# Tuning a minibinder against a BED-type domain-containing protein

The target is a BED-type domain-containing protein from Rhododendron griersonianum.

Target sequence: MSSTTGASSAPKTMEEGSVLWKFVTKLNKFGGKGGNFKWKCNYCGVTKNGSYTRVKAHLLKVTGEGVAACETVTSTDVAQFCRLMEEEKAKAEQS

Starting binder: NNEEFLEGLSEAELRRYDYVADRLYDVGDRYQAKYGVSFYELASSVRRVIRENGIDDLRKAKRALIRGMRAVKEARQ

All structures and binding outcomes here are computed rather than measured.

## E3Y/R30E/A43W

Q: Is E3Y/R30E/A43W predicted to improve or spoil binding?

A: To spoil it badly, leaving no reliable pose. Binder Glu3 and Arg30 have no steady target contact, while Ala43 in helix 3 rests against target Phe30. Tryptophan may be too bulky there, though its effect is not isolated.

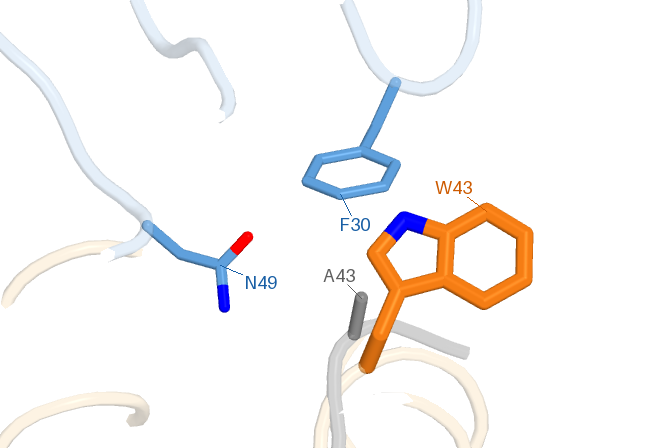
A43W overlaid on the earlier pose, with the old side chain gray, the new one orange, and target Phe30 and Asn49 blue. The close-ups each come from a single predicted structure, whose polar contacts are dashed; the discussion ignores those that don't recur across predictions.

## Y40D

Q: What is the predicted binding consequence of Y40D?

A: Greatly enhanced binding, making this the running best. In binder helix 3, Tyr40 only grazes target Lys38, whereas Asp40 forms a salt bridge with it. That charge pairing probably explains the gain. Binder Leu6 also picks up contact with target Lys33.

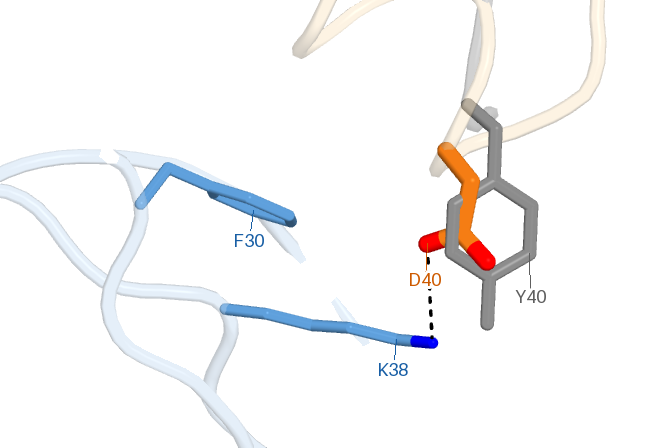
Y40D with target Phe30 and Lys38.

## R47Q

Q: Is R47Q a stronger predicted binder than the running best?

A: No, about equivalent, and it is not kept. Arginine and glutamine at this helix 3 position both lie against target Phe30, suggesting that the contact needs no positive charge.

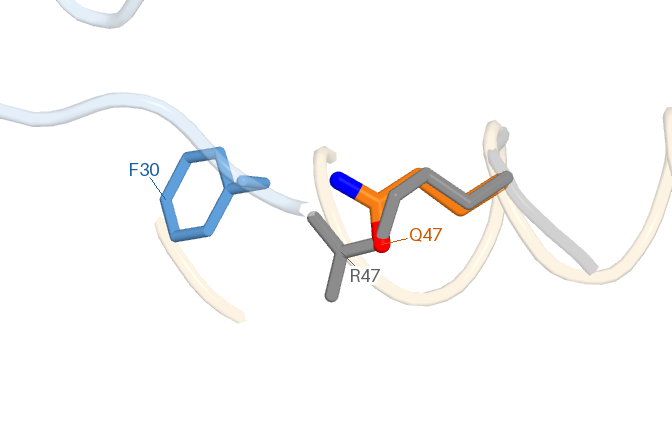
R47Q with target Phe30.

## Y17L/D29H/F39H

Q: Is modelled binding preserved in Y17L/D29H/F39H?

A: No, it is sharply reduced, with no trustworthy pose. In the running best, binder Tyr17 brushes target Asn36, Phe39 meets target Thr47, and Asp29 forms salt bridges with target Lys48 and Arg54. Losing that negative charge is a plausible cause, but the other mutations may contribute.

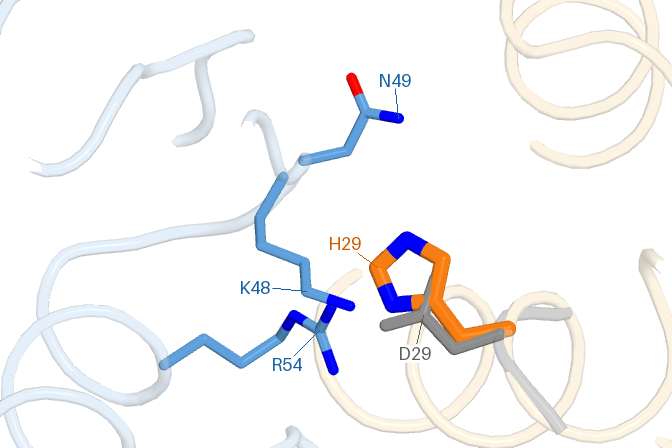
D29H overlaid on the earlier pose, with target Lys48, Asn49 and Arg54.

## A21M/Y25F

Q: How does A21M/Y25F alter the computed interaction?

A: It is enhanced, and both helix 2 mutations carry forward. Binder Phe25 keeps tyrosine's contacts with target Asn49, Gly50 and Arg54 and adds Phe30 and Asn36, perhaps because the ring settles better without its hydroxyl. Binder Met21 skims target Asn36, where alanine has no steady contact. Neither mutation can be credited alone.

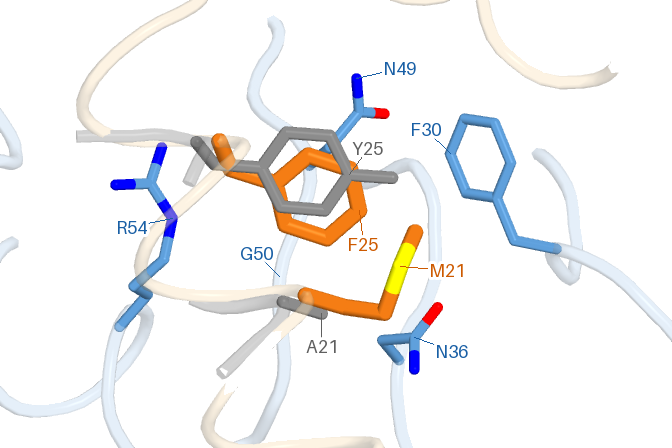
A21M/Y25F with target Phe30, Asn36, Asn49, Gly50 and Arg54.

## M21N/F25Y/D26S

Q: In what direction, if any, would M21N/F25Y/D26S move predicted binding?

A: Far downward, with no dependable pose. Serine cannot reproduce binder Asp26's salt bridge to target Arg54. Since binder Tyr25 supports a pose in earlier designs and Met21 hardly reaches the target, D26S is the likeliest cause.

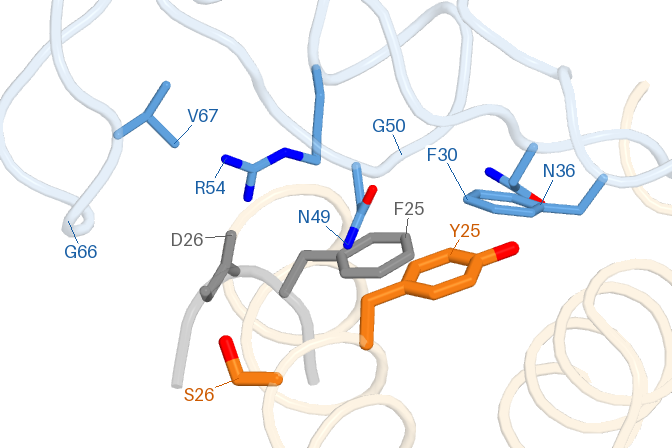
F25Y/D26S with target Phe30, Asn49, Arg54 and Gly66.

## L6E/M21A/F39L

Q: Is L6E/M21A/F39L expected to improve or spoil binding?

A: To improve it, and the variant becomes the running best. In binder helix 1, Leu6 merely leans on the target's glycine-rich loop, whereas Glu6 hydrogen-bonds to its backbone at Gly32, Lys33 and Gly34. A carboxylate suits exposed backbone NH groups.

The restored binder Ala21 touches target Phe30. Binder Leu39 trades phenylalanine's contact with target Phe30 for one with Thr47 and a backbone hydrogen bond to Asn49. Any of these changes may contribute.

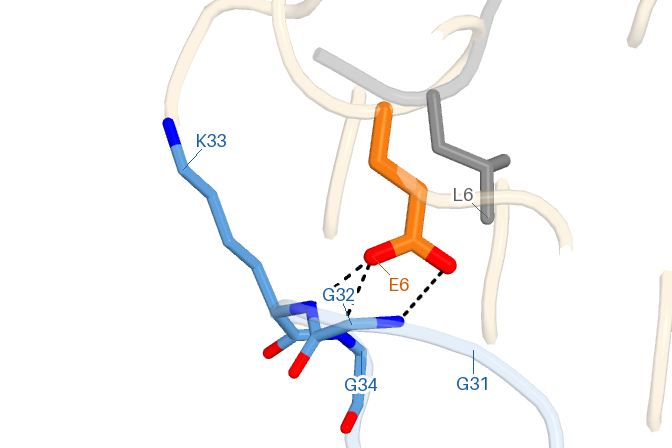
L6E with target Gly31, Gly32, Lys33 and Gly34.

## N1Y/D29Q

Q: What does N1Y/D29Q mean for predicted binding?

A: Greatly reduced binding, and the binder's placement becomes uncertain. Binder Asn1 normally touches target Gly31 and hydrogen-bonds to the Gly32 backbone, while binder Asp29 pairs with target Lys48 and Arg54. Again a large loss accompanies removal of this acid, although N1Y could share the blame.

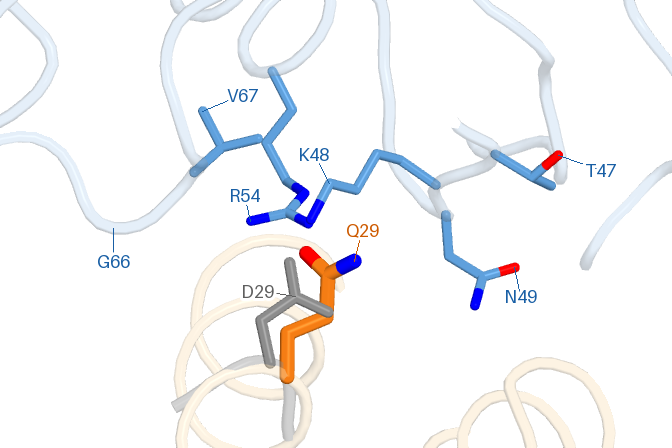
D29Q overlaid on the earlier pose, with target Lys48 and Arg54.

## E6D/E11L/R23D

Q: Is E6D/E11L/R23D modelled as a stronger binder than the running best?

A: No, far weaker, with no reliable pose. E6D shortens the binder side chain holding the target loop. Binder Glu11 and Arg23 only graze target Lys12 and Arg54, respectively. These contacts do not reveal which mutation matters.

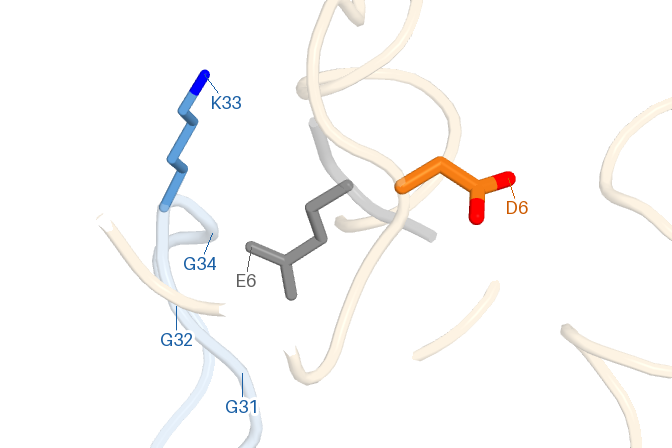
E6D overlaid on the earlier pose, with target Gly31 through Gly34.

## E6R/Y19T/D22S

Q: Is predicted binding preserved in E6R/Y19T/D22S?

A: No, it falls steeply, and no convincing pose emerges. Binder Tyr19 has no steady target contact, but Glu6 holds the loop backbone, and Asp22 hydrogen-bonds to target Ser51 and lies against target Arg54. Losing either acid could be costly.

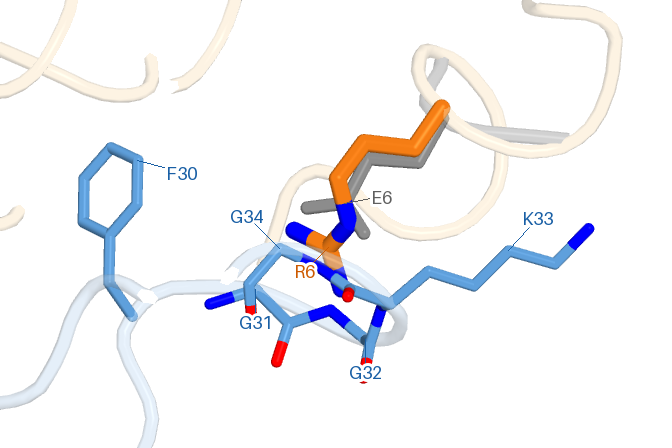
E6R overlaid on the earlier pose, with target Phe30 through Gly34.

## E6R

Q: How does E6R alone alter the modelled interaction?

A: It is greatly diminished. The binder adopts a different pose, in which Arg6 forms a salt bridge with target Glu65 and hydrogen-bonds to the target's Gly64 backbone. Arginine's side chain donates hydrogen bonds rather than accepting them, so it probably cannot hold the glycine-rich loop as glutamate does.

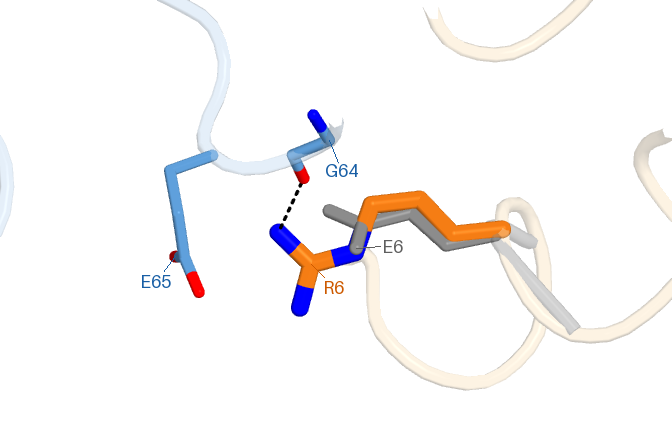
E6R with target Gly64 and Glu65, the old binder overlaid on the new pose.

## E6D/R15I

Q: Which way, if any, would E6D/R15I move computed binding?

A: It stays about level, and the running best stands. Binder Asp6 keeps the backbone hydrogen bonds to target Gly32, Lys33 and Gly34, while Ile15 gives up arginine's faint contacts with target Lys12 and Met14. Either acid appears to serve at position 6, which points to E11L, R23D or the combination in the E6D/E11L/R23D loss.

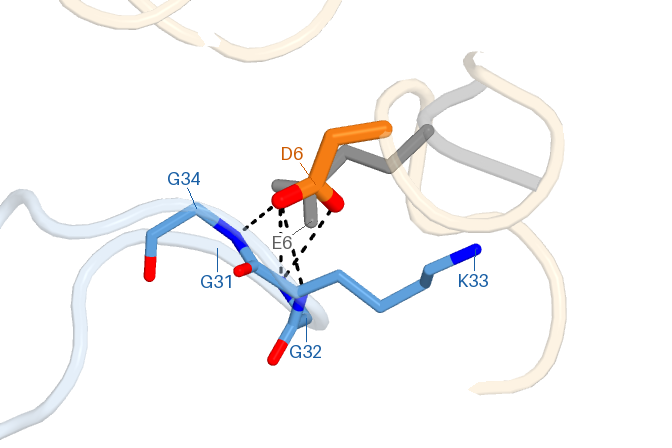
E6D with target Gly31 through Gly34.

## E11Q

Q: Does E11Q tend to improve or spoil predicted binding?

A: It seems to do neither and is not kept. Binder Glu11's glancing contact with target Lys12 disappears, as does binder Glu6's hydrogen bond to target Gly34. Both appear dispensable here.

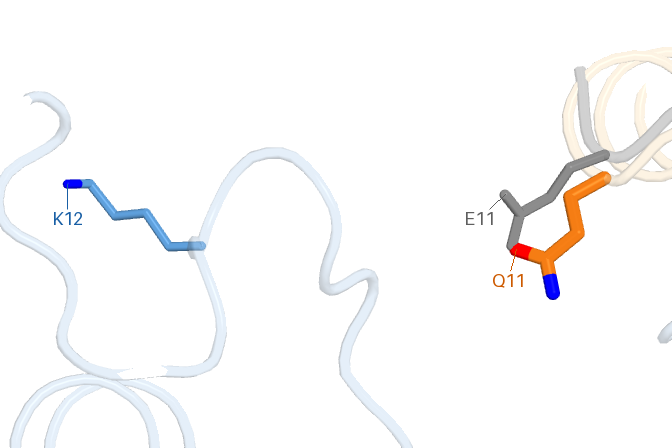
E11Q with target Lys12.

## D26R

Q: What is the expected binding consequence of D26R?

A: Greatly reduced binding. Binder Asp26 in helix 2 forms a salt bridge with target Arg54, whereas Arg26 puts a like charge beside it. A new salt bridge to target Glu65 apparently cannot offset the lost attraction and added repulsion.

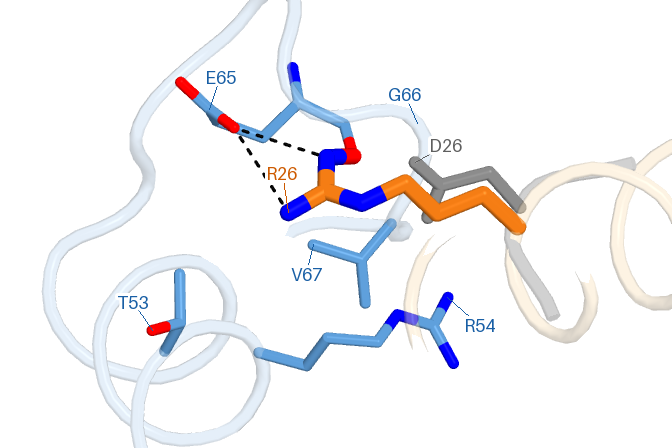
D26R with target Arg54, Glu65 and Gly66.

## N2Y/E6W/L39K

Q: Is N2Y/E6W/L39K predicted to bind more strongly than the running best?

A: No, much more weakly. Binder Trp6 still touches target Gly31 and Gly32 but lacks glutamate's hydrogen bonds, suggesting that bulk is no substitute for them. Other losses may count too: binder Lys39 retains target Thr47 without the backbone bond to Asn49, and binder Tyr2 loses asparagine's light contact with target Phe30 and Gly31.

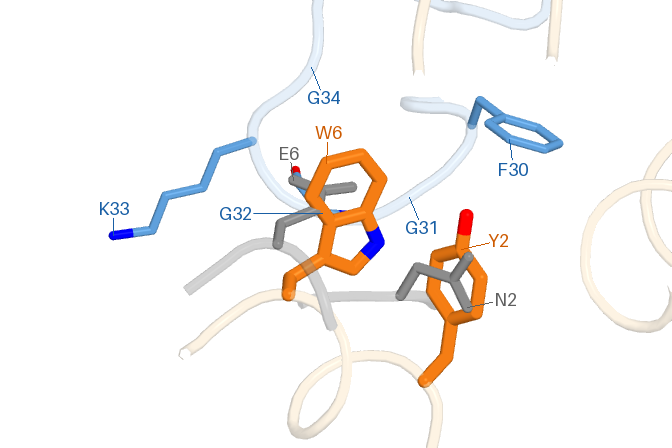
N2Y/E6W with target Phe30 through Gly34.

## D22Q/D26H/R47W

Q: Is computed binding preserved in D22Q/D26H/R47W?

A: No, it is much reduced. Binder Gln22 hydrogen-bonds to target Thr53 instead of Ser51. Binder His26 exchanges the salt bridge to target Arg54 for backbone bonds to Glu65 and Gly66. Binder Trp47 lies against target Phe30 and Asn36 but loses arginine's bond to the Phe30 backbone. The missing acids plausibly outweigh the new contacts.

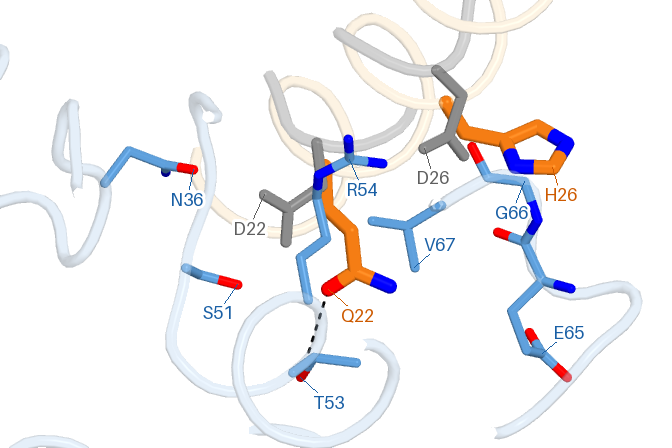
D22Q/D26H with target Ser51, Thr53, Arg54, Glu65 and Gly66.

## N1G/A21I

Q: How does N1G/A21I alter the predicted interaction?

A: It is essentially unaltered, and the running best stays. Binder Gly1 loses asparagine's contacts with target Gly31 and Gly32, while binder Ile21 keeps target Phe30 and adds Asn36. Both positions may be tolerant, or the effects may cancel.

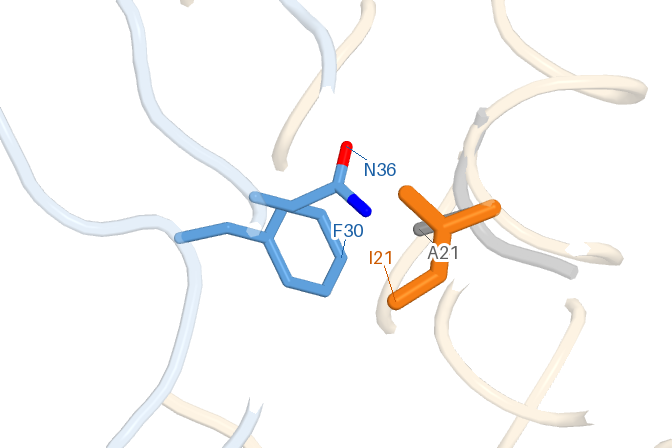
A21I with target Phe30 and Asn36.

## E6I/D18N

Q: In what direction, if any, would E6I/D18N move modelled binding?

A: Far downward, and the pose shifts. Binder Ile6 loses glutamate's hydrogen bonds to the loop, and Asn18 loses aspartate's to target Gly35 and Asn36. Both now only brush the target. This fits a loop that prefers carboxylates, though the two effects are not separated.

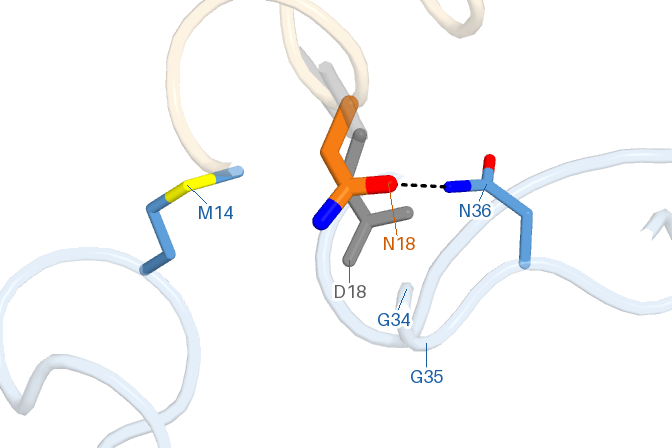
D18N with target Met14, Gly34, Gly35 and Asn36.

## What the target wants

The best design is L6E/Y25F/F39L/Y40D, with binder position 21 back at alanine. It is predicted to bind far better than the start, with a confidently modelled interface.

Final sequence: NNEEFEEGLSEAELRRYDYVADRLFDVGDRYQAKYGVSLDELASSVRRVIRENGIDDLRKAKRALIRGMRAVKEARQ

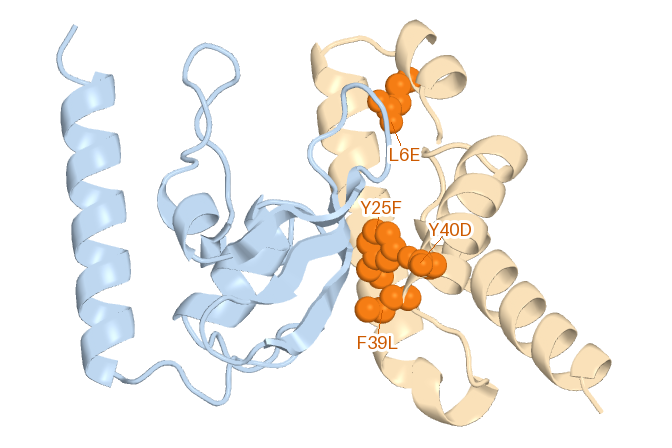
The final complex, with the target pale blue, the binder pale orange, and side chains that differ from the start as orange spheres.

The predictions favor an acidic binding face. Binder Asp26 pairs with target Arg54, Asp29 with target Lys48 and Arg54, and Asp40 with target Lys38. Glutamate or aspartate at binder position 6, together with Asp18, hydrogen-bonds to the glycine-rich loop, while Asp22 holds target Ser51. Single mutations support positions 6, 26 and 40; the case for the other acids rests on combined changes.

The predictions also favor nonpolar packing around target Phe30, supplied by binder Tyr17, Ala21, Phe25, Val46 and Ile50, with Leu39 against target Thr47. Binder positions 11 and 47 tolerate glutamine. They disfavor arginine at positions 6 and 26 and, less certainly, neutral replacements for the interface acids or tryptophan at position 43.